# Substitutions in an antibody Fv designed against NusA

The starting design is an antibody Fv directed at the probable transcription termination protein NusA of an Altiarchaeales archaeon. Every structure and outcome described here is computed, and none is measured.

Target sequence: MSRIKISADDLQLIKLFEKTTGARVKDCVHGEGAIGFIVAEGDMGLAIGKNGSKIKKVKDAMKSNIIVVEYSDNESNFLKNIFHPVPVKKLDLTMQDGKKSAKIQVAKKDRGKAIGEGGVKIKMARIIAERHHNIAEIILQTV

Starting design: VH: EVQLQQSGPELEKPGASVKISCKASGYDETVYEMNWVKQSNGKSLEWIGNILPILGRTSYNQKFKGRATLTVDKSSSTAYMQLKSLTSEDSAVYYCARRVVIDISFSYWGQGTTLTVSS VL: DIQMTQSPASLSASVGETVTITCRASKNVDDELAWYQQKQGKSPQLLVYNADNLKEGVPSRFSGSGSGTQFSLKINSLQPEDFGSYYCQHGDFNYTTFGGGTKLEIK

This is the structural model for those sequences.
């Protein structure tokens, strides 16, 4: 239902990504320490490329750390896609006071990967989840 | 079609700094980063560095790192290359060149700016 | 660091002749090589990208070939306007290196 607003500068970054990879891009978001690209469902293989060849070109062209997420209309699948390749063991979505909260459980060995260096991955996850599915909070737990 | 117009000739003394401009006009949606190239003695081509205007991110040839500074003014579509601590070896023609293909090649070049460094 | 060795450094030929200029990379660069023409007093102009793709508007008498470490630019049936300097180039978004150039002169 909500429309995503994309700046003129971000449209240019989307064009560069699409021309480099062939993937269709739905959104471009800026986080602390990375640029996130939300690619259309089914286009993750194009975005990454064989042996990561396409995403390497994007990183080089933008001189930036890049996080790529596959879009899904399904909230649970989208949240799992955000943390890919880290397996999500359990996911609980709740509504409290009109706000969505997601509880994400990963294996203890995977906690570092889910957070990312300097918290880059979890910070980006929160921005993307809020922006696309109005998820106000992500709580990361280990099992 | 993209056109690149560079600033005019420069005459400087050793130890000075120079700032060369490159104004882009026209339209080509495939145009990406701006590159700077030095040509010495009418023959040798050396890459100085590049800048991606959207993000202001740069890469430099190690030979020029610390002496060259690449910037852009997006509102005027103008890129700049500043070179400090000039010596006579910096006397050359300097080109801006713009990548159009998502690869290695430069499809658009400025007309060149001659820099003369003499005491 | 990848070094580009271009040969010959100079070449004399007559109008109507066919010439070949070569460029050798110190390491495998796949097809990431471009060729430029520079006429006296002018800026370089792109002729060939990705080793063998002719830029729009470049006459078909020009052709590029090669991959890996060995590359060639061939000019069939030389015309008066083809005399000048030629450069090969390799790089990526983070670096660029040029060959030493070939001056093509009228015989």
């Amino acid at each position: 239902m909500s429309r995503i607003k994309i700046s003129a500068d971000d449209l240019q970054l989307i064009k560069l990504f699409e021309k480099t990879t062939g993937a269709r891009v739905k959104d471009c978001v800026h986080g602390e320490g990375a640029i996130g690209f939300i690619v259309a469902e089914g286009d993750m293989g194009l975005a990454i490329g064989k042996n990561g060849s396409k995403i390497k070109k994007v990183k080089d062209a933008m001189k930036s750390n890049i996080i790529v997420v596959e879009y899904s209309d399904n909230e649970s699948n989208f949240l799992k896609n955000i943390f890919h390749p880290v397996p999500v063991k359990k996911l609980d979505l709740t509504m409290q006071d009109g706000k969505k909260s997601a509880k994400i459980q990963v294996a203890k060995k995977d906690r570092g990967k889910a957070i990312g260096e300097g918290g880059v991955k979890i910070k980006m996850a929160r921005i993307i989840a809020e922006r696309h599915h109005n998820i106000a909070e992500i709580i990361l737990q280990t099992v | 079609e993209v056109q690149l117009q560079q600033s005019g000739p420069e005459l400087e003394k050793p130890g000075a700094s120079v700032k060369i401009s490159c104004k882009a006009s026209g339209y080509d949606e495939t145009v990406y980063e701006m590159n700077w190239v030095k040509q010495s003695n009418g023959k040798s081509l050396e890459w100085i560095g590049n800048i991606l205007p959207i993000l202001g991110r740069t890469s430099y040839n190690q030979k020029f790192k610390g002496r060259a500074t690449l910037t852009v003014d997006k509102s005027s579509s103008t890129a700049y290359m500043q070179l400090k601590s000039l010596t006579s070896e910096d006397s050359a023609v300097y080109y801006c060149a713009r990548r159009v293909v998502i690869d290695i090649s430069f499809s658009y070049w400025g007309q060149g700016t001659t820099l003369t460094v003499s005491s | 660091d990848i070094q580009m060795t271009q040969s010959p450094a100079s070449l004399s030929a007559s109008v109507g002749e066919t010439v070949t200029i070569t460029c050798r990379a110190s390491k495998n660069v796949d097809d990431e090589l471009a060729w430029y023409q520079q006429k006296q007093g002018k800026s370089p102009q792109l002729l060939v990208y990705n080793a063998d793709n002719l830029k729009e508007g470049v006459p078909s008498r020009f052709s590029g070939s090669g991959s890996g470490t060995q590359f060639s630019l061939k000019i069939n049936s030389l015309q008066p306007e083809d005399f000048g300097s030629y450069y090969c180039q390799h790089g990526d978004f983070n670096y660029t290196t040029f060959g030493g150039g070939t001056k093509l002169e009228i015989k």

Residues are numbered sequentially along each chain. The Fv sits on a largely helical surface, with heavy-chain Y32, I54 and L55 covering a patch formed by target Q12, L13, L16, I35 and M62. Heavy-chain I102 rests against target K19, while heavy-chain E29 and framework K74 form salt bridges with target K15 and D9, respectively. Target K63, in a loop, hydrogen-bonds to heavy-chain N50, R57 and S59 and to light-chain F93 and N94. Each mutant is compared with the reference, the best design up to that point, which is initially the starting design.

1. Heavy-chain Y27R+T30S+R57I lowers predicted affinity. In the reference, Y27 and T30 only graze target K15 and K19, whereas R57 lies against target K63 and hydrogen-bonds to its backbone. An isoleucine side chain cannot make that bond, but the mutant has no reliable pose, and the three effects cannot be separated.

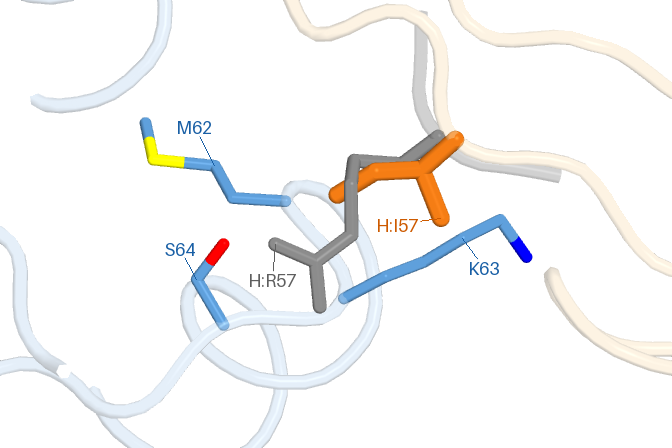
Heavy-chain R57I beside target M62, K63 and S64, with the old side chain in gray, the new one in orange and target residues in blue. In every panel, a dashed line is a polar contact in that particular model; a bond that most other predictions lack is treated as absent in the text.

2. With light-chain N94L, predicted affinity is lower. Leucine removes the amide that hydrogen-bonds to target K63, and the Fv can no longer be placed with confidence. The bond may matter in this setting, although no new contacts are available to confirm that.

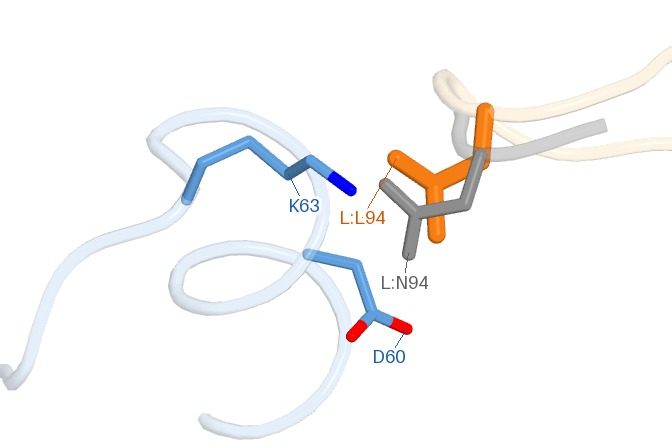
Light-chain N94L with target D60 and K63.

3. Heavy-chain Y27F also gives lower predicted affinity. Only a hydroxyl is removed, from a CDR-H1 residue that just brushes target K15, yet the binding mode becomes uncertain. So faint a contact does not explain the result.

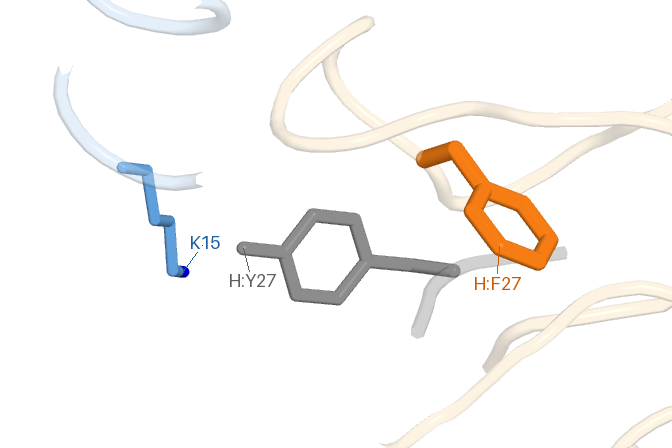
Heavy-chain Y27F near target K15.

4. For heavy-chain Y27K+Y32F+I54T, predicted affinity falls. Y32 normally contacts target L16, and I54 contacts target Q12 and L13. Threonine offers less nonpolar surface, and lysine brings a like charge near target K15. Either could contribute, but no dependable pose emerges to test them.

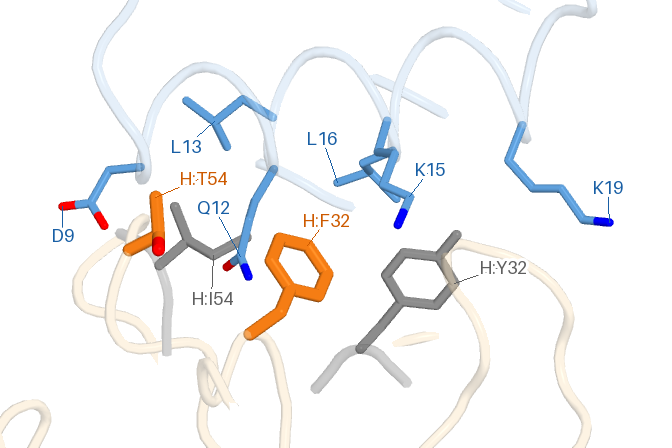
Heavy-chain I54T and Y32F with target D9, Q12, L13, K15, L16 and K19.

5. Light-chain F93W has lower predicted affinity than the reference. F93 lies against target D60 and A61 while its backbone hydrogen-bonds to target K63. The larger indole may be hard to accommodate here, though the mutant's placement is too uncertain to show a clash.

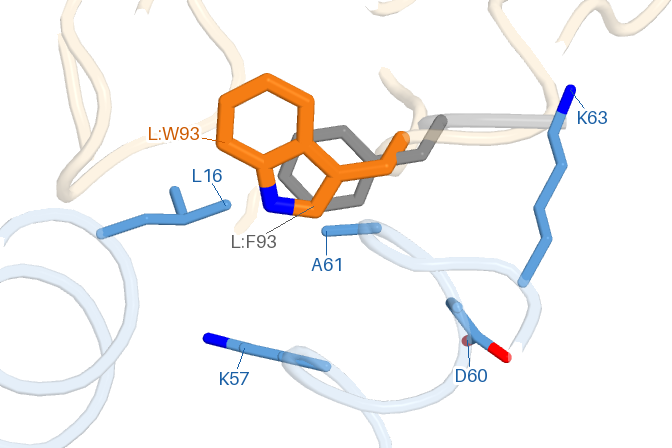
Light-chain F93W among target L16, K57, D60, A61 and K63.

6. Heavy-chain S59G leaves predicted affinity about the same. Glycine gives up the serine's hydrogen bond to target K63, and the bond from heavy-chain N50 also disappears. Light-chain N94 meanwhile gains packing and a hydrogen bond with target D60, which may compensate. The substitution is not kept.

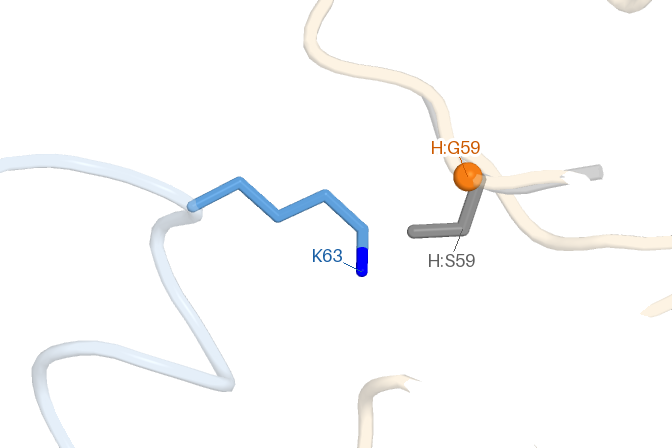
Heavy-chain S59G beside target K63.

7. Combining heavy-chain E29F+R57K with light-chain F93P lowers predicted affinity. The substitutions remove the carboxylate paired with target K15, shorten the basic side chain at target K63 and replace the aromatic ring over target D60 and A61. The complex is not reliably modelled, and no single change can be blamed.

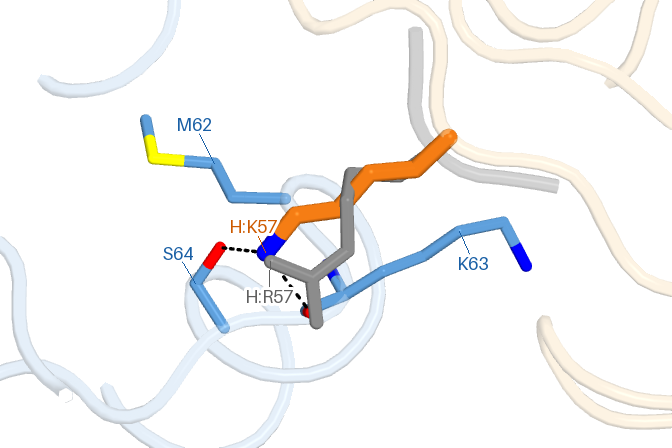
Heavy-chain R57K with target M62, K63 and S64.

8. Under light-chain F93L, predicted affinity is again lower, and the pose is unresolved. Leucine keeps a nonpolar side chain facing target D60 and A61. Since both a larger and a smaller replacement fare worse, shape or backbone conformation may count for more than hydrophobicity.

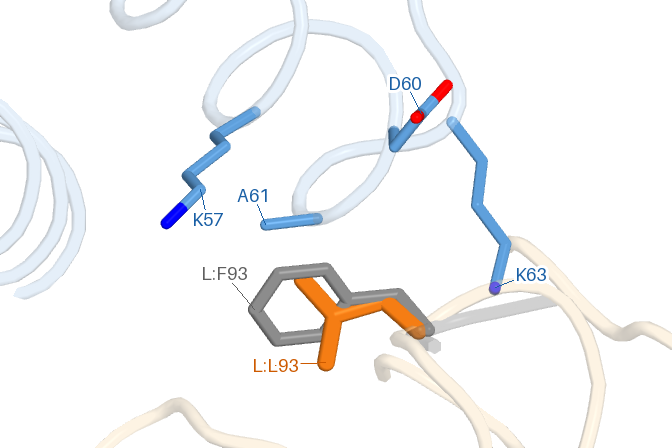
Light-chain F93L, overlaid on the reference pose, with target K57, D60, A61 and K63.

9. Heavy-chain Y32F+L55R+R57Y yields lower predicted affinity. Arginine puts a charge where L55 meets target L13, I35 and M62, a plausible mismatch with these nonpolar residues. The side chains facing target L16 and K63 change too, and without a trustworthy pose the cause remains open. The starting design is still the reference.

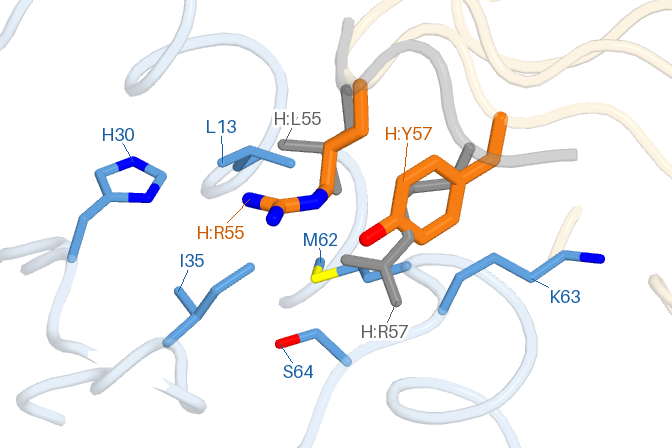
Heavy-chain L55R and R57Y with target L13, H30, I35, M62, K63 and S64.

10. With heavy-chain V31I+R57K and light-chain F93P, predicted affinity is much higher. Heavy-chain I31 reaches target Q12 and L16, where valine made no steady contact. Heavy-chain K57 stays against target K63 but lacks the arginine's bond to its backbone, and light-chain P93 preserves the contacts of phenylalanine. In CDR-H3, V101 gains contact with target A61 and I102 with target L16. Heavy-chain Y32 leaves target L16, the heavy-chain E29 salt bridge is lost, and light-chain D92 no longer sits close to the like charge of target D60. Mutant 7 shares two of these substitutions, which suggests a role for V31I, but it also carries E29F, so the comparison is imperfect. This mutant becomes the reference.

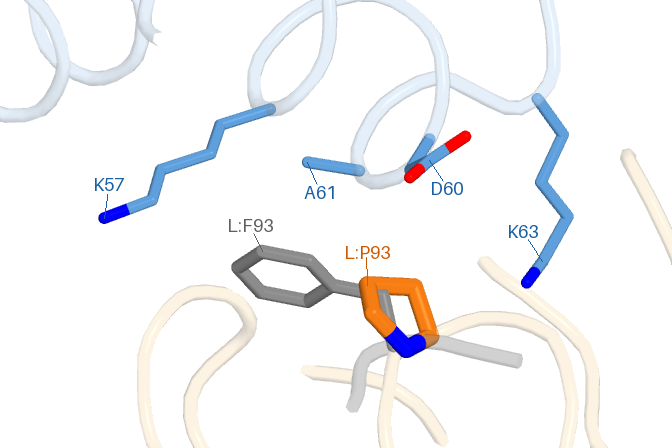
Light-chain F93P with target K57, D60, A61 and K63.

11. Heavy-chain I31V+I54L together with light-chain N94D makes predicted affinity much lower. Valine withdraws the added reach toward target Q12 and L16, and leucine changes the branching against target D9, Q12 and L13. Aspartate could pair with target K63, but would also lie near the acidic target D60. No credible pose distinguishes these effects.

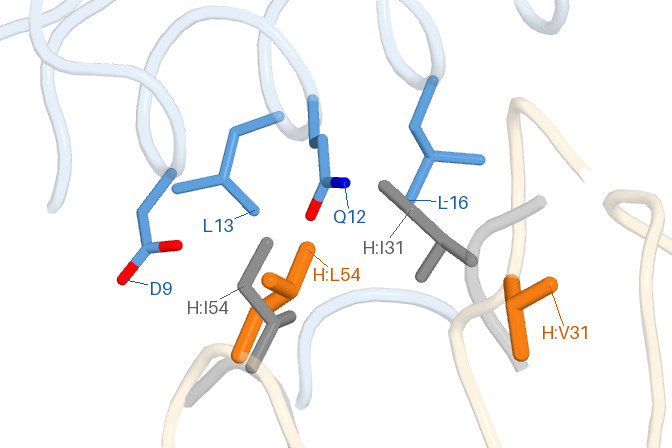
Heavy-chain I54L and I31V with target D9, Q12, L13 and L16.

12. For heavy-chain E33L+S107D with light-chain N94L, predicted affinity is essentially unchanged. Heavy-chain E33 loses its salt bridge to target K63, and position 107 has no steady target contact before or after. Light-chain L94 trades a hydrogen bond to target K63 for packing against target D60. The pose shifts, so that heavy-chain D28 pairs with target K15 and heavy-chain T30 bonds to target Q12, while heavy-chain N50, I54 and L55 lose contact with target K63, D9 and I35, respectively. Gains and losses appear to balance, and comparison with mutant 2 suggests that the cost of N94L depends on context. The reference stands.

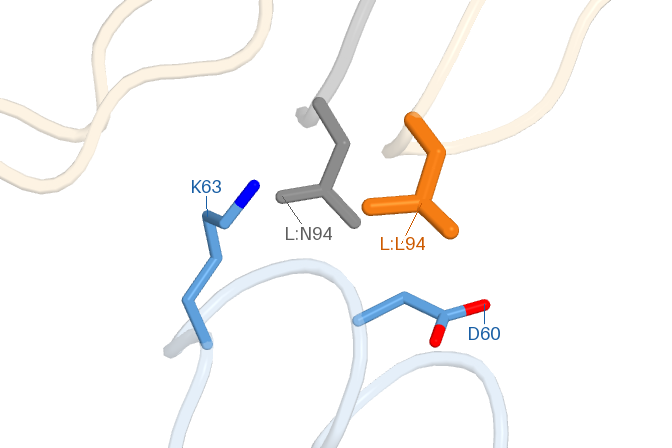
Light-chain N94L beside target D60 and K63.

13. Heavy-chain I31F+L52F+I102L lowers predicted affinity. F52 adds target L13 and L16 to the leucine's contact with target M62, and L102 keeps target L16 while exchanging target K19 for T20 and A61. However, F31 loses the hold on target Q12 and L16, and heavy-chain V101 leaves target A61. The added bulk may displace useful packing, though no substitution is isolated.

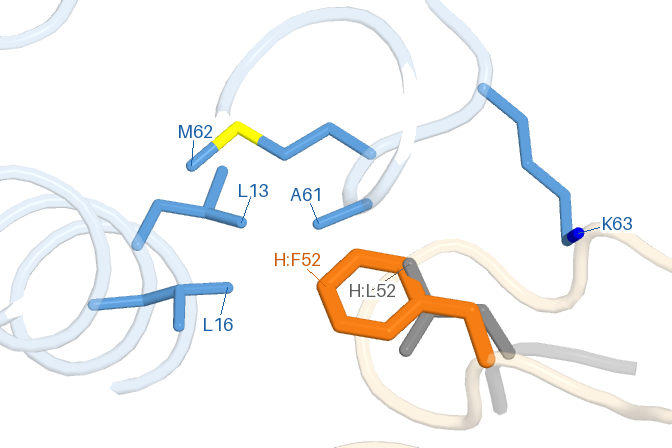
Heavy-chain L52F with target L13, L16, A61, M62 and K63.

14. Light-chain D92S makes no appreciable difference to predicted affinity. Neither residue contacts the target steadily. The aspartate is already clear of target D60 in this reference, so there is probably little repulsion to relieve, and serine is not adopted.

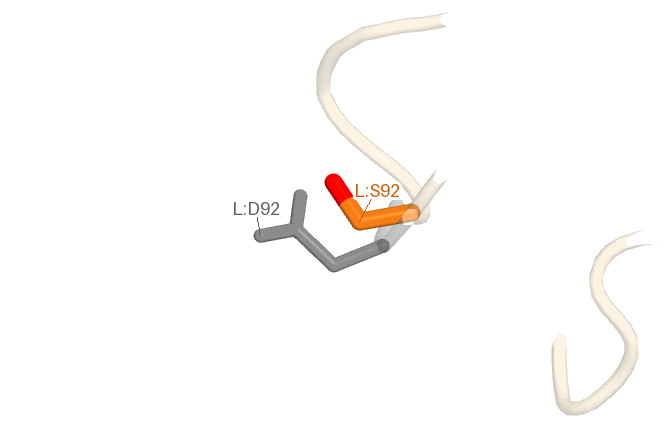
Light-chain D92S, with no target residue close enough to be drawn.

15. With heavy-chain I31E+K57D+S59G, predicted affinity is far lower and the binding mode is undefined. Glutamate places a charge where I31 covers target Q12 and L16. Aspartate, though opposite in charge to target K63, lacks the long chain that lies against it, and glycine removes a hydrogen bond to it. Because S59G is tolerated in mutant 6, on the earlier reference, the acidic residues are the likelier causes.

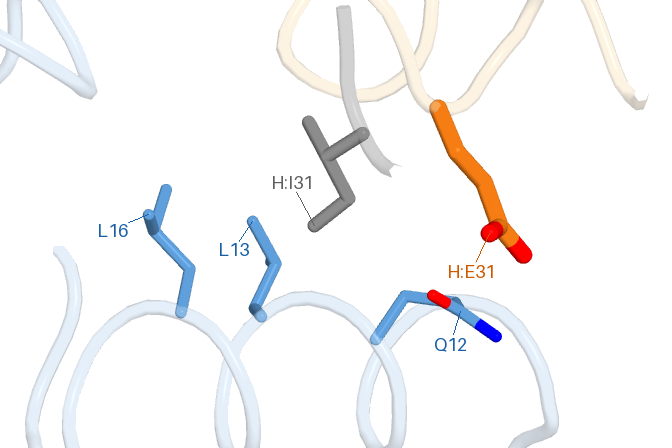
Heavy-chain I31E, overlaid on the reference pose, with target Q12, L13 and L16.

16. Heavy-chain E33L+I54V+V101I gives higher predicted affinity. L33 merely skims target K63 where glutamate formed a salt bridge. V54 keeps target D9 and L13 but releases Q12, and I101 contacts target L16 and A61 as valine did. Light-chain N94 gains a hydrogen bond to the backbone of target D60. A closer nonpolar fit is possible, but the contacts do not single out a cause. All three substitutions enter the reference.

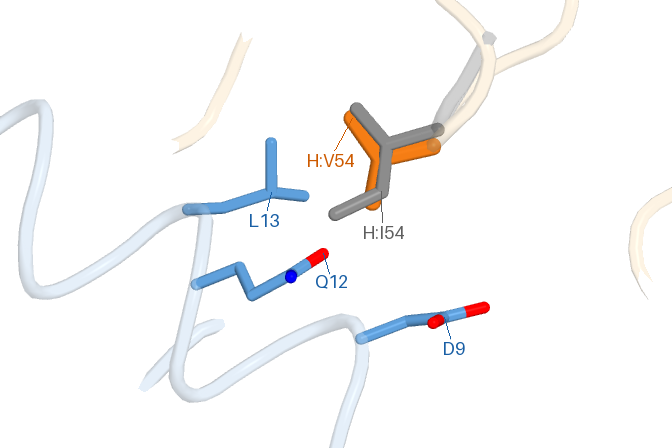
Heavy-chain I54V with target D9, Q12 and L13.

17. Adding heavy-chain E29F makes predicted affinity higher. E29 only grazes target Q12 in this reference, and F29 has no steady target contact. Instead, heavy-chain D28 forms a salt bridge with target K15, and both D28 and heavy-chain T30 hydrogen-bond to target Q12. Heavy-chain I101 leaves target A61, and the light-chain N94 bond to target D60 disappears. The benefit is probably indirect, through the arrangement of CDR-H1, and may depend on background, since in mutant 7 the substitution removes a working salt bridge. It is retained here.

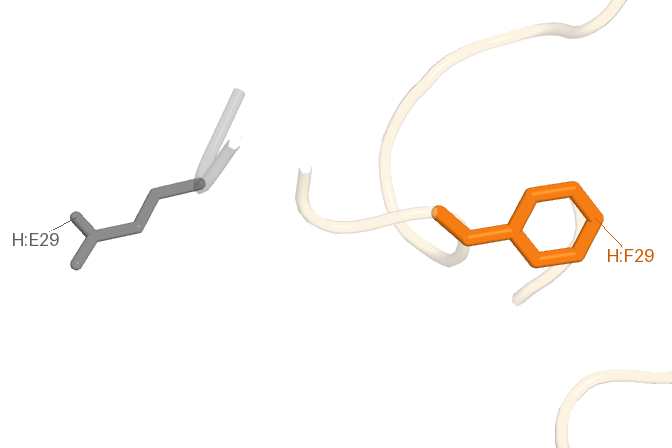
Heavy-chain E29F, with the earlier binder overlaid on the mutant's pose and no target residue close enough to be drawn.

The best design overall is mutant 17, which carries heavy-chain E29F+V31I+E33L+I54V+R57K+V101I and light-chain F93P. Its interface is confidently modelled, and its predicted affinity is much higher than that of the starting design.

Final design: VH: EVQLQQSGPELEKPGASVKISCKASGYDFTIYLMNWVKQSNGKSLEWIGNILPVLGKTSYNQKFKGRATLTVDKSSSTAYMQLKSLTSEDSAVYYCARRVIIDISFSYWGQGTTLTVSS VL: DIQMTQSPASLSASVGETVTITCRASKNVDDELAWYQQKQGKSPQLLVYNADNLKEGVPSRFSGSGSGTQFSLKINSLQPEDFGSYYCQHGDPNYTTFGGGTKLEIK

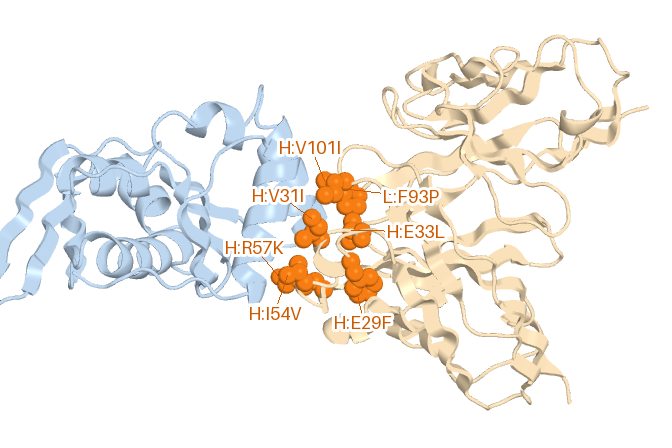
The final complex, with the target in pale blue, the binder in pale orange and side chains that differ from the start as orange spheres.

Against this target, the predictions favor moderately sized aliphatic side chains over target L13, L16 and M62, supplied by heavy-chain I31, L52, V54, L55 and I101. Around that core they favor polar partners: heavy-chain D28 and T30 for target Q12, D28 also for target K15, and heavy-chain K74 for target D9. Target K63 is held by hydrogen bonds from heavy-chain N50 and S59, light-chain N94 and the backbone of light-chain P93, whose compact ring contacts target D60 and A61. The long, basic heavy-chain K57 lies along target K63 and bonds to its backbone and to target S64. A salt bridge from heavy-chain position 33 appears dispensable.

The predictions disfavor tryptophan or leucine at light-chain position 93 and phenylalanine at heavy-chain position 27, each tested alone on the starting design. On the weaker evidence of combined substitutions, they also disfavor charge at heavy-chain positions 31 and 55, aromatic bulk at 31 and 52, and loss of the basic side chain at 57.